# Side-chain swaps in a minibinder against a HicB family protein

The target is a HicB family protein from Bacillota.

Target sequence: MKLSYYAVFQYDSDGICISFPDVPPALTCADNEPDGMKYAEEALELALHGMPVDEVPQASSAGQIAVSENQKLFLITAQLEERNGKLFGKNVVEL

Starting binder sequence: SKLMIVIKDKELAKEIFEAVKDEPGVKKRKIGKGVPENPALIIDGNNIRLLFFDDDGIVYILILDSDDEEAVEEVEEIIEEIIEKAQ

Folding the sequences together gives this model.
Amino acid sequence: MKLSYYAVFQYDSDGICISFPDVPPALTCADNEPDGMKYAEEALELALHGMPVDEVPQASSAGQIAVSENQKLFLITAQLEERNGKLFGKNVVEL
Amino acid sequence: SKLMIVIKDKELAKEIFEAVKDEPGVKKRKIGKGVPENPALIIDGNNIRLLFFDDDGIVYILILDSDDEEAVEEVEEIIEEIIEKAQ
Repeated sequence: MKLSYYAVFQYDSDGICISFPDVPPALTCADNEPDGMKYAEEALELALHGMPVDEVPQASSAGQIAVSENQKLFLITAQLEERNGKLFGKNVVEL
Repeated sequence: SKLMIVIKDKELAKEIFEAVKDEPGVKKRKIGKGVPENPALIIDGNNIRLLFFDDDGIVYILILDSDDEEAVEEVEEIIEEIIEKAQ
């Protein structure tokens, strides 16, 4: 299944900090936007992995998310499977 | 191929963090304060990233992105040895 959420890209002097208002555990950073798009998808997959399907957050619209002067929104889509009522990231291994 | 590893054992993740943080080419960034979550390790070719939450919920990331394949392999071996000893 595909799950989409807006990521906030915050542009600091030493790079880009990436967070998801609707998925607080999903955090990462990058040095440029192309890498940021890729890493944001990874962070989203990692944060959603193992989550019960009935606990999956509802996605906010762009208009519901306040952004500052040094911030941009990007819509990020992660692909996860459903197994026994939980989400599974196909690229994720648990230790 | 990309390998993304959730590390549920916070002490194991801390051991990896301390062993890798001073290796050549590794950068450490404070990326914010977060909701408590499991540390995660991402290995994607010459790119290695470790997400770690300390006791105060401060989120750090260790980043190695290097053209020096031997330096990358050395960090990977350190990580693998720590993981193997913990199992």

Nothing here comes from an assay: all structures and effects on binding are a model's predictions.

## 1. Mutant S1E/I61H

Problem: Is predicted binding enhanced by S1E/I61H?

Solution: No, it is essentially unaltered, and the starting design remains the running best. Binder position 1, in a loop, holds no steady target contact as serine or glutamate. On the binder's fifth strand, His61 rests against target Cys29 as isoleucine does, so a polar ring seems tolerable there.

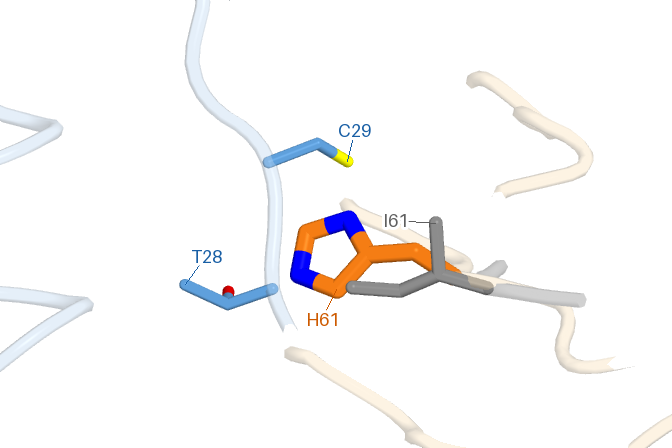
I61H beside target Thr28 and Cys29, with the old side chain gray, the new one orange and target residues blue. In every panel, a dashed line is a polar contact in that particular model; the description keeps to bonds found in a majority of the models.

## 2. Mutant I83M

Problem: In which direction does I83M push predicted binding?

Solution: Sharply downward, so the swap is dropped. Position 83, on the binder's second helix, meets target Leu95 with either side chain. The contacts do not explain the loss, though flexible methionine may brace this nonpolar spot less well than compact, branched isoleucine.

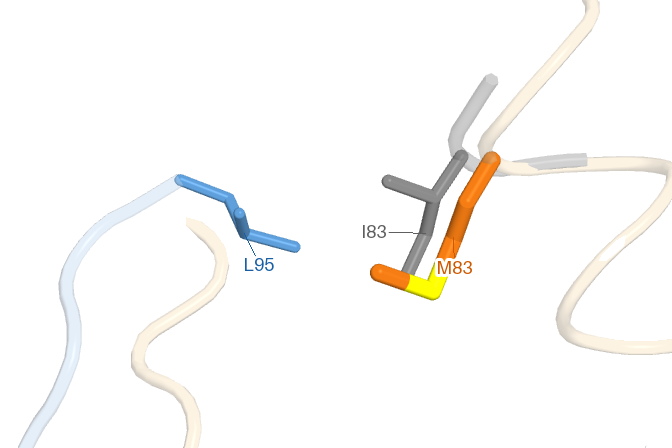
I83M with target Leu95.

## 3. Mutant M4R/R29N

Problem: Should I expect M4R/R29N to boost binding?

Solution: No, expect a decline; the running best stands. On the binder's first strand, Arg4 gains salt bridges to target Glu41, Glu42 and Glu45, but gives up methionine's contact with target Leu46 and backbone hydrogen bond to target Asn91. On the second strand, Asn29 keeps target Cys29 but loses arginine's salt bridge and hydrogen bond to target Asp14. The new charge pairs apparently fail to repay these losses, and either swap could be responsible.

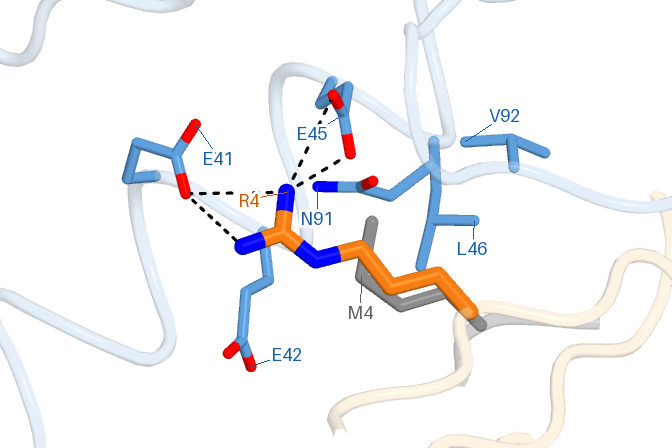
M4R among target Glu41, Glu42, Glu45, Leu46, Asn91 and Val92.

## 4. Mutant V6W/N47M

Problem: Does V6W/N47M enhance binding in the model?

Solution: No, binding is diminished, and neither swap is kept. Binder Trp6 preserves the first strand's backbone hydrogen bonds to target Val93 and Leu95, and reaches beyond target Glu94 to His49 and Val92. Binder position 47, on the fourth strand, only grazes target Tyr39 before and after. The added contacts leave the decline unexplained.

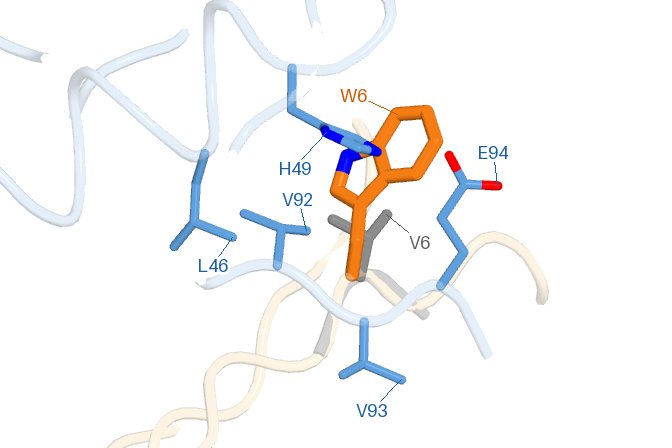
V6W near target His49, Val92, Val93 and Glu94.

## 5. Mutant M4F

Problem: Which way does M4F move computed binding?

Solution: Far downward, and the binder keeps Met4. Phenylalanine touches the same target residues, Glu42, Glu45, Leu46, Asn91 and Val92, with the same backbone hydrogen bonds. Any cause must be subtler: perhaps a rigid ring fits poorly between the target's helix and terminal strand, where methionine can bend.

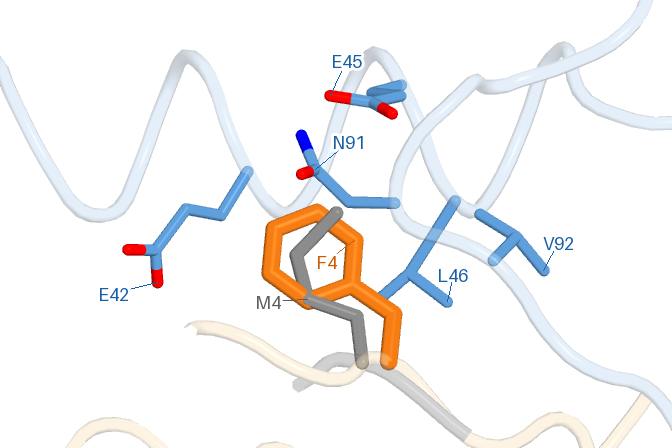
M4F among target Glu42, Glu45, Leu46, Asn91 and Val92.

## 6. Mutant K2R/A40I

Problem: Is K2R/A40I likely to boost binding?

Solution: No, expect a steep decline; both swaps are discarded. In the binder's opening loop, Arg2 retains lysine's salt bridge to target Glu42. On the third strand, Ile40 meets target Leu46 as alanine does, but binder Ile42 loses its own contact with that leucine. The branched newcomer may displace its neighbor, although the arginine cannot be cleared of blame.

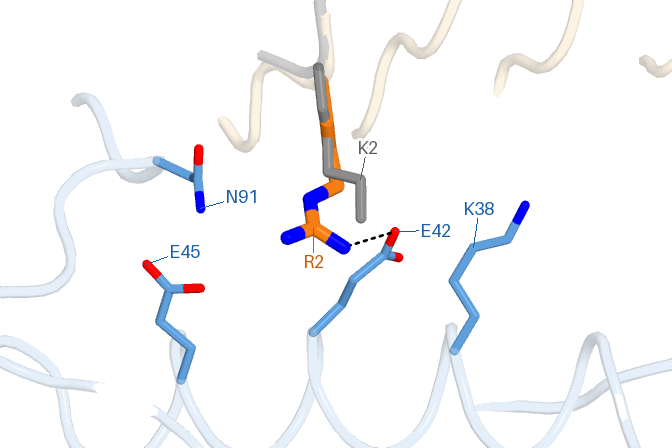
K2R near target Lys38, Glu42, Glu45 and Asn91.

## 7. Mutant I5W/R49F

Problem: Is modelled binding enhanced by I5W/R49F?

Solution: No, it is greatly diminished, and the running best stays. On the binder's first strand, Trp5 adds target Val93 to isoleucine's contact with Leu95. On the fourth, Phe49 still lies against target Tyr39 but cannot replace arginine's salt bridge to target Glu42. Losing that charge pair is a plausible cost, as is tryptophan's bulk.

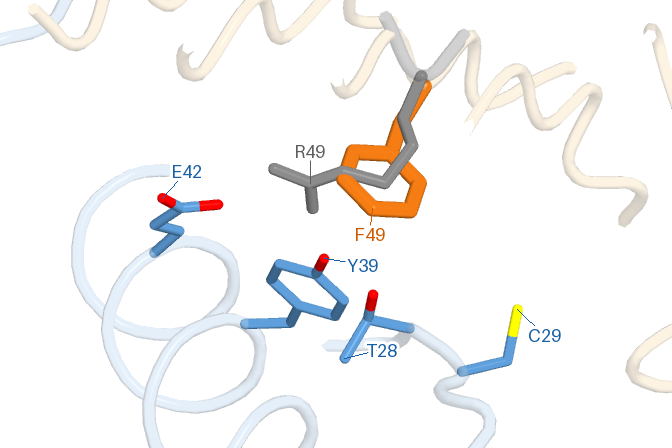
R49F with target Thr28, Cys29, Tyr39 and Glu42.

## 8. Mutant I5F

Problem: In which direction does I5F push predicted binding?

Solution: Upward, and this mutant becomes the running best. Binder Phe5 covers target Val93 as well as Leu95, and binder Lys8 gains a backbone hydrogen bond to that leucine. The ring probably buries more nonpolar surface while securing the paired strands. The same gains appear with I5W/R49F, which suggests that tryptophan's size or the loss of binder Arg49 outweighs them there.

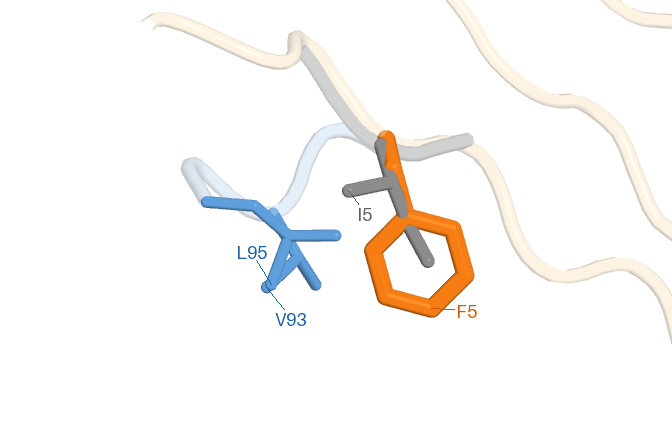
I5F with target Val93 and Leu95.

## 9. Mutant D44S/I61K

Problem: Should I expect a boost in binding from D44S/I61K?

Solution: No, expect a large drop; the I5F design stays ahead. On the binder's third strand, Ser44 loses aspartate's salt bridge to target Lys38. Binder Lys61 hydrogen-bonds to the backbone of target Cys29 but abandons Thr28, which isoleucine touches in the running best. A broken charge pair and a charge placed in a close-packed spot could both contribute.

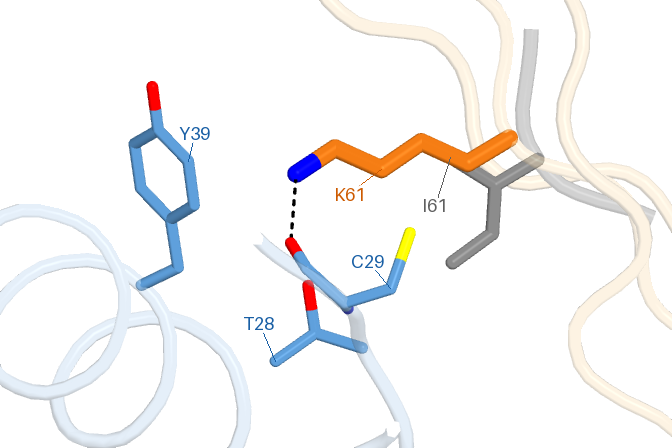
I61K near target Thr28, Cys29 and Tyr39.

## 10. Mutant N47G/D65E

Problem: Does N47G/D65E enhance predicted binding?

Solution: No, it falls heavily, and neither swap survives. In the running best, binder Asn47 hydrogen-bonds to target Tyr39; glycine cannot, and may loosen the strand. Binder Glu65, on the fifth strand, takes up a bond to that tyrosine but now sits near target Asp31 as well as Asp35, inviting repulsion. Binder Asp44 also loses its salt bridge to target Lys38.

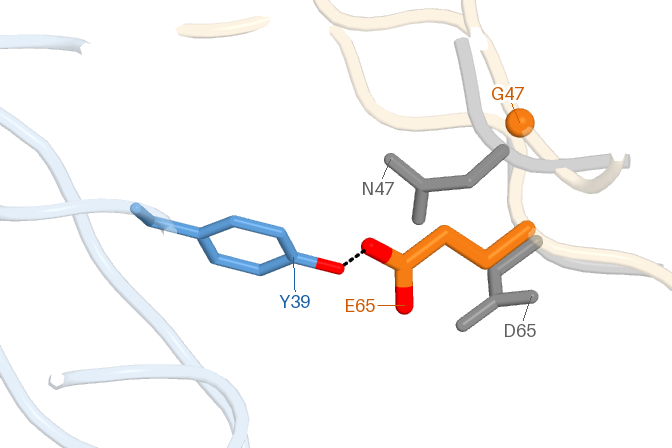
N47G and D65E with target Tyr39.

## 11. Mutant V35N/A71E

Problem: Where does V35N/A71E push binding in the model?

Solution: Nowhere; it stays about put, as does the running best. In a binder loop, Asn35 exchanges valine's contact with target Pro24 for glancing touches on Pro24, Pro25 and Leu27. Position 71, on the binder's second helix, has no steady partner either way. This edge of the interface seems forgiving.

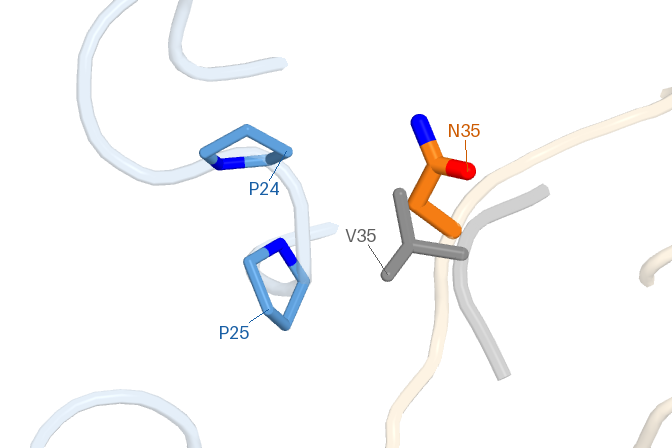
V35N beside target Pro24 and Pro25.

## 12. Mutant L12M

Problem: Should I expect L12M to boost binding?

Solution: No, expect no real change, so the swap is not adopted. From the binder's first helix, Met12 settles against target Leu95, which leucine only brushes. Binder Phe5 and Ile83 already attend that residue, so further cover may add little.

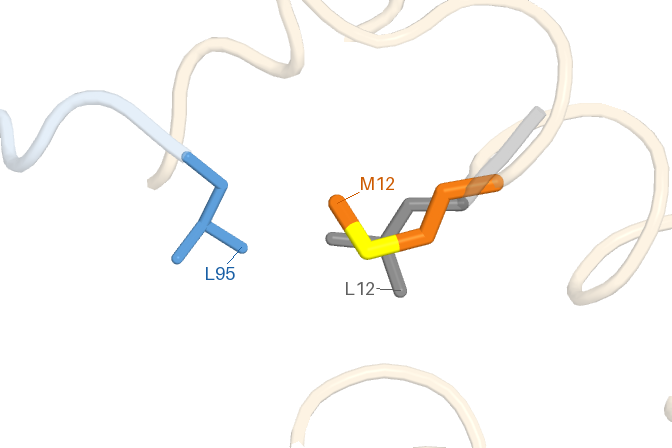
L12M with target Leu95.

## 13. Mutant I63Q

Problem: Is computed binding enhanced by I63Q?

Solution: No, it is essentially unaltered, and Ile63 stays on the binder's fifth strand. Glutamine replaces a faint touch on target Cys29 with a hydrogen bond to target Tyr39, while binder Lys8 loses its salt bridge to target Glu94. The gain and loss may simply cancel.

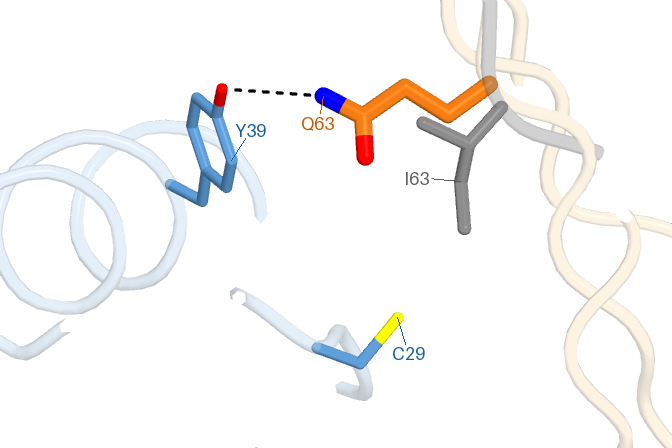
I63Q with target Cys29 and Tyr39.

## 14. Mutant K2F/K8R

Problem: In which direction does K2F/K8R push modelled binding?

Solution: Steeply downward, and the binder keeps both loop lysines. Phe2 lies against target Glu42 and Asn91 but forfeits the salt bridge to the glutamate. Binder Arg8 still pairs with target Glu94, yet loses close packing there and the backbone hydrogen bond to target Leu95. Both ends of the binder's first strand thus lose a polar anchor, and either could matter.

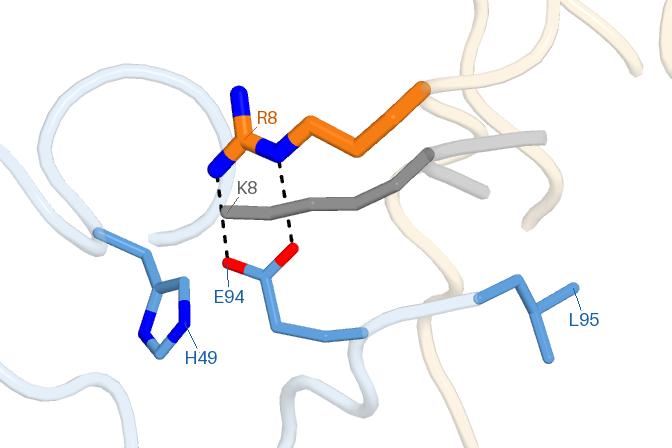
K8R near target His49, Glu94 and Leu95.

## 15. Mutant D44G

Problem: Is D44G likely to give binding a boost?

Solution: No, expect a decline; binder Asp44 is retained. Glycine removes both the salt bridge to target Lys38 and an unfavorable closeness to target Glu42. With no second swap involved, this suggests that the attraction outweighs the repulsion, though glycine may also weaken the strand.

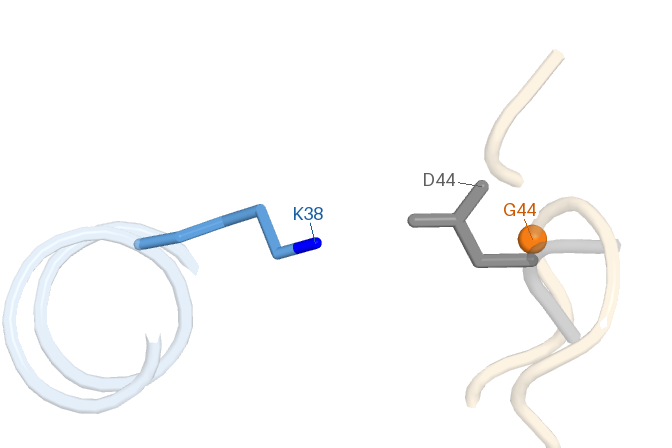
D44G with target Lys38.

## 16. Mutant L51Y

Problem: Does L51Y enhance binding in the prediction?

Solution: No, it is strongly diminished, and the swap is set aside. On the binder's fourth strand, Leu51 only skims target Leu27, whereas tyrosine presses against target Thr28 and hydrogen-bonds to it. However, binder Lys8 loses its packing with target Glu94 and its backbone bond to Leu95. The larger ring may shift the binder at the expense of its strand pairing.

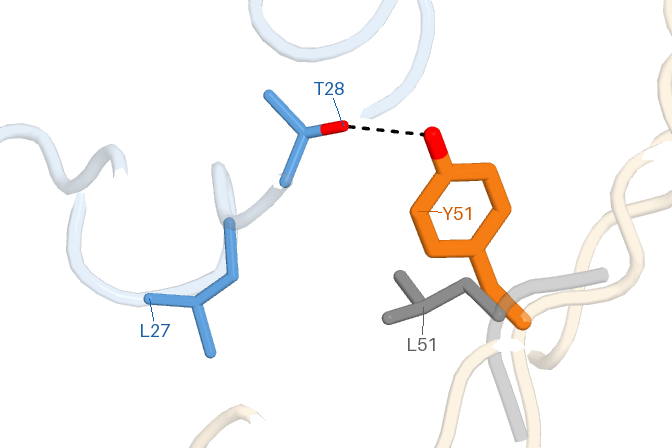
L51Y beside target Leu27 and Thr28.

## 17. Mutant I61P

Problem: Which way does I61P send predicted binding?

Solution: Far downward, leaving the running best in place. Binder Pro61 keeps target Cys29 but not Thr28, and nearby binder Val59 lets go of target Leu27. Proline lacks a backbone amide hydrogen and suits strands poorly, so it probably distorts this part of the binder's sheet.

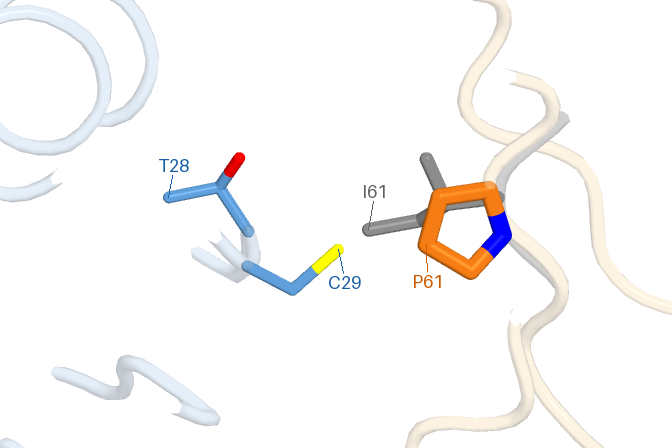
I61P beside target Thr28 and Cys29.

## 18. Mutant R49D/I61R

Problem: Should I expect R49D/I61R to boost binding?

Solution: No, expect a severe decline; neither swap goes forward. Binder Asp49 loses arginine's contact with target Tyr39 and turns the salt bridge with target Glu42 into a meeting of like charges. Binder Arg61 reaches that tyrosine and hydrogen-bonds to target Cys29's backbone, but leaves Thr28. The charge reversal is a natural suspect, though the mutant carrying lysine at 61 also fares badly.

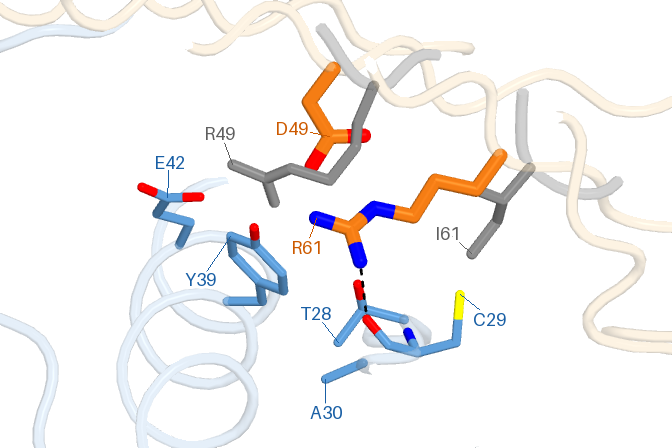
R49D and I61R near target Thr28, Cys29, Ala30, Tyr39 and Glu42.

## 19. Mutant A40W/D55E

Problem: Is predicted binding enhanced by A40W/D55E?

Solution: Yes, enhanced, and this mutant becomes the running best. Binder Trp40 offers target Leu46 a much broader surface than alanine, and binder Leu51 now sits firmly against target Leu27. That seems to outweigh lost binder contacts with target Pro25, Tyr39 and Glu45. Binder loop position 55 has no steady target contact before or after, making tryptophan the likelier contributor, although neither swap is tested alone.

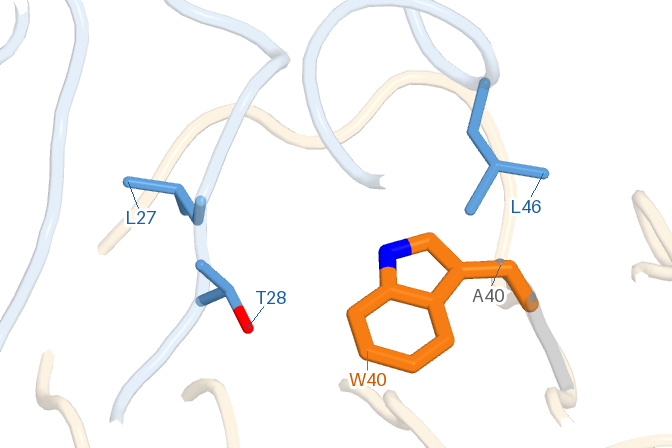
A40W near target Leu27, Thr28 and Leu46.

## What the predictions favor

The best design overall carries I5F/A40W/D55E and is predicted to bind far better than the start, through a confidently modelled interface.

Final binder sequence: SKLMFVIKDKELAKEIFEAVKDEPGVKKRKIGKGVPENPWLIIDGNNIRLLFFDEDGIVYILILDSDDEEAVEEVEEIIEEIIEKAQ

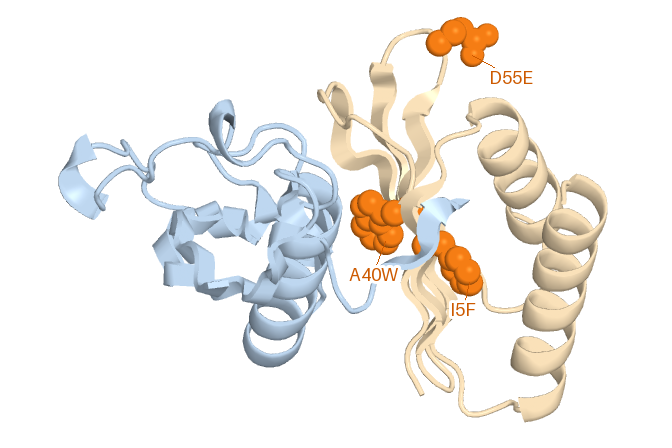
The final complex, target pale blue and binder pale orange, with side chains that differ from the start as orange spheres.

The predictions favor a binder strand that pairs, backbone to backbone, with target Val93 and Leu95. On the binder, that means flexible methionine at 4, phenylalanine at 5, valine at 6 and lysine at 8, with Ile83 also covering target Leu95.

Nonpolar side chains suit the adjoining surface: binder Trp40 and Ile42 against target Leu46, Leu51 and Val59 against target Leu27, and Ile61 against target Thr28 and Cys29. Around these, the model prefers complementary charges, with binder Lys2 and Arg49 facing target Glu42, binder Asp44 facing target Lys38, and binder Arg29 near target Asp14 and Asp31. Only for Asp44 does a single swap support the preference.

The predictions argue against phenylalanine at binder position 4, tyrosine at 51, proline at 61 and methionine at 83. Less directly, they discourage long positive side chains at 61 and added negative charge near the target's acidic residues. Binder positions 1, 12, 35, 63 and 71 appear tolerant of the swaps tried. Extra contacts alone are a poor guide: this target seems to reward added bulk only where it leaves the strand pairing and key salt bridges intact.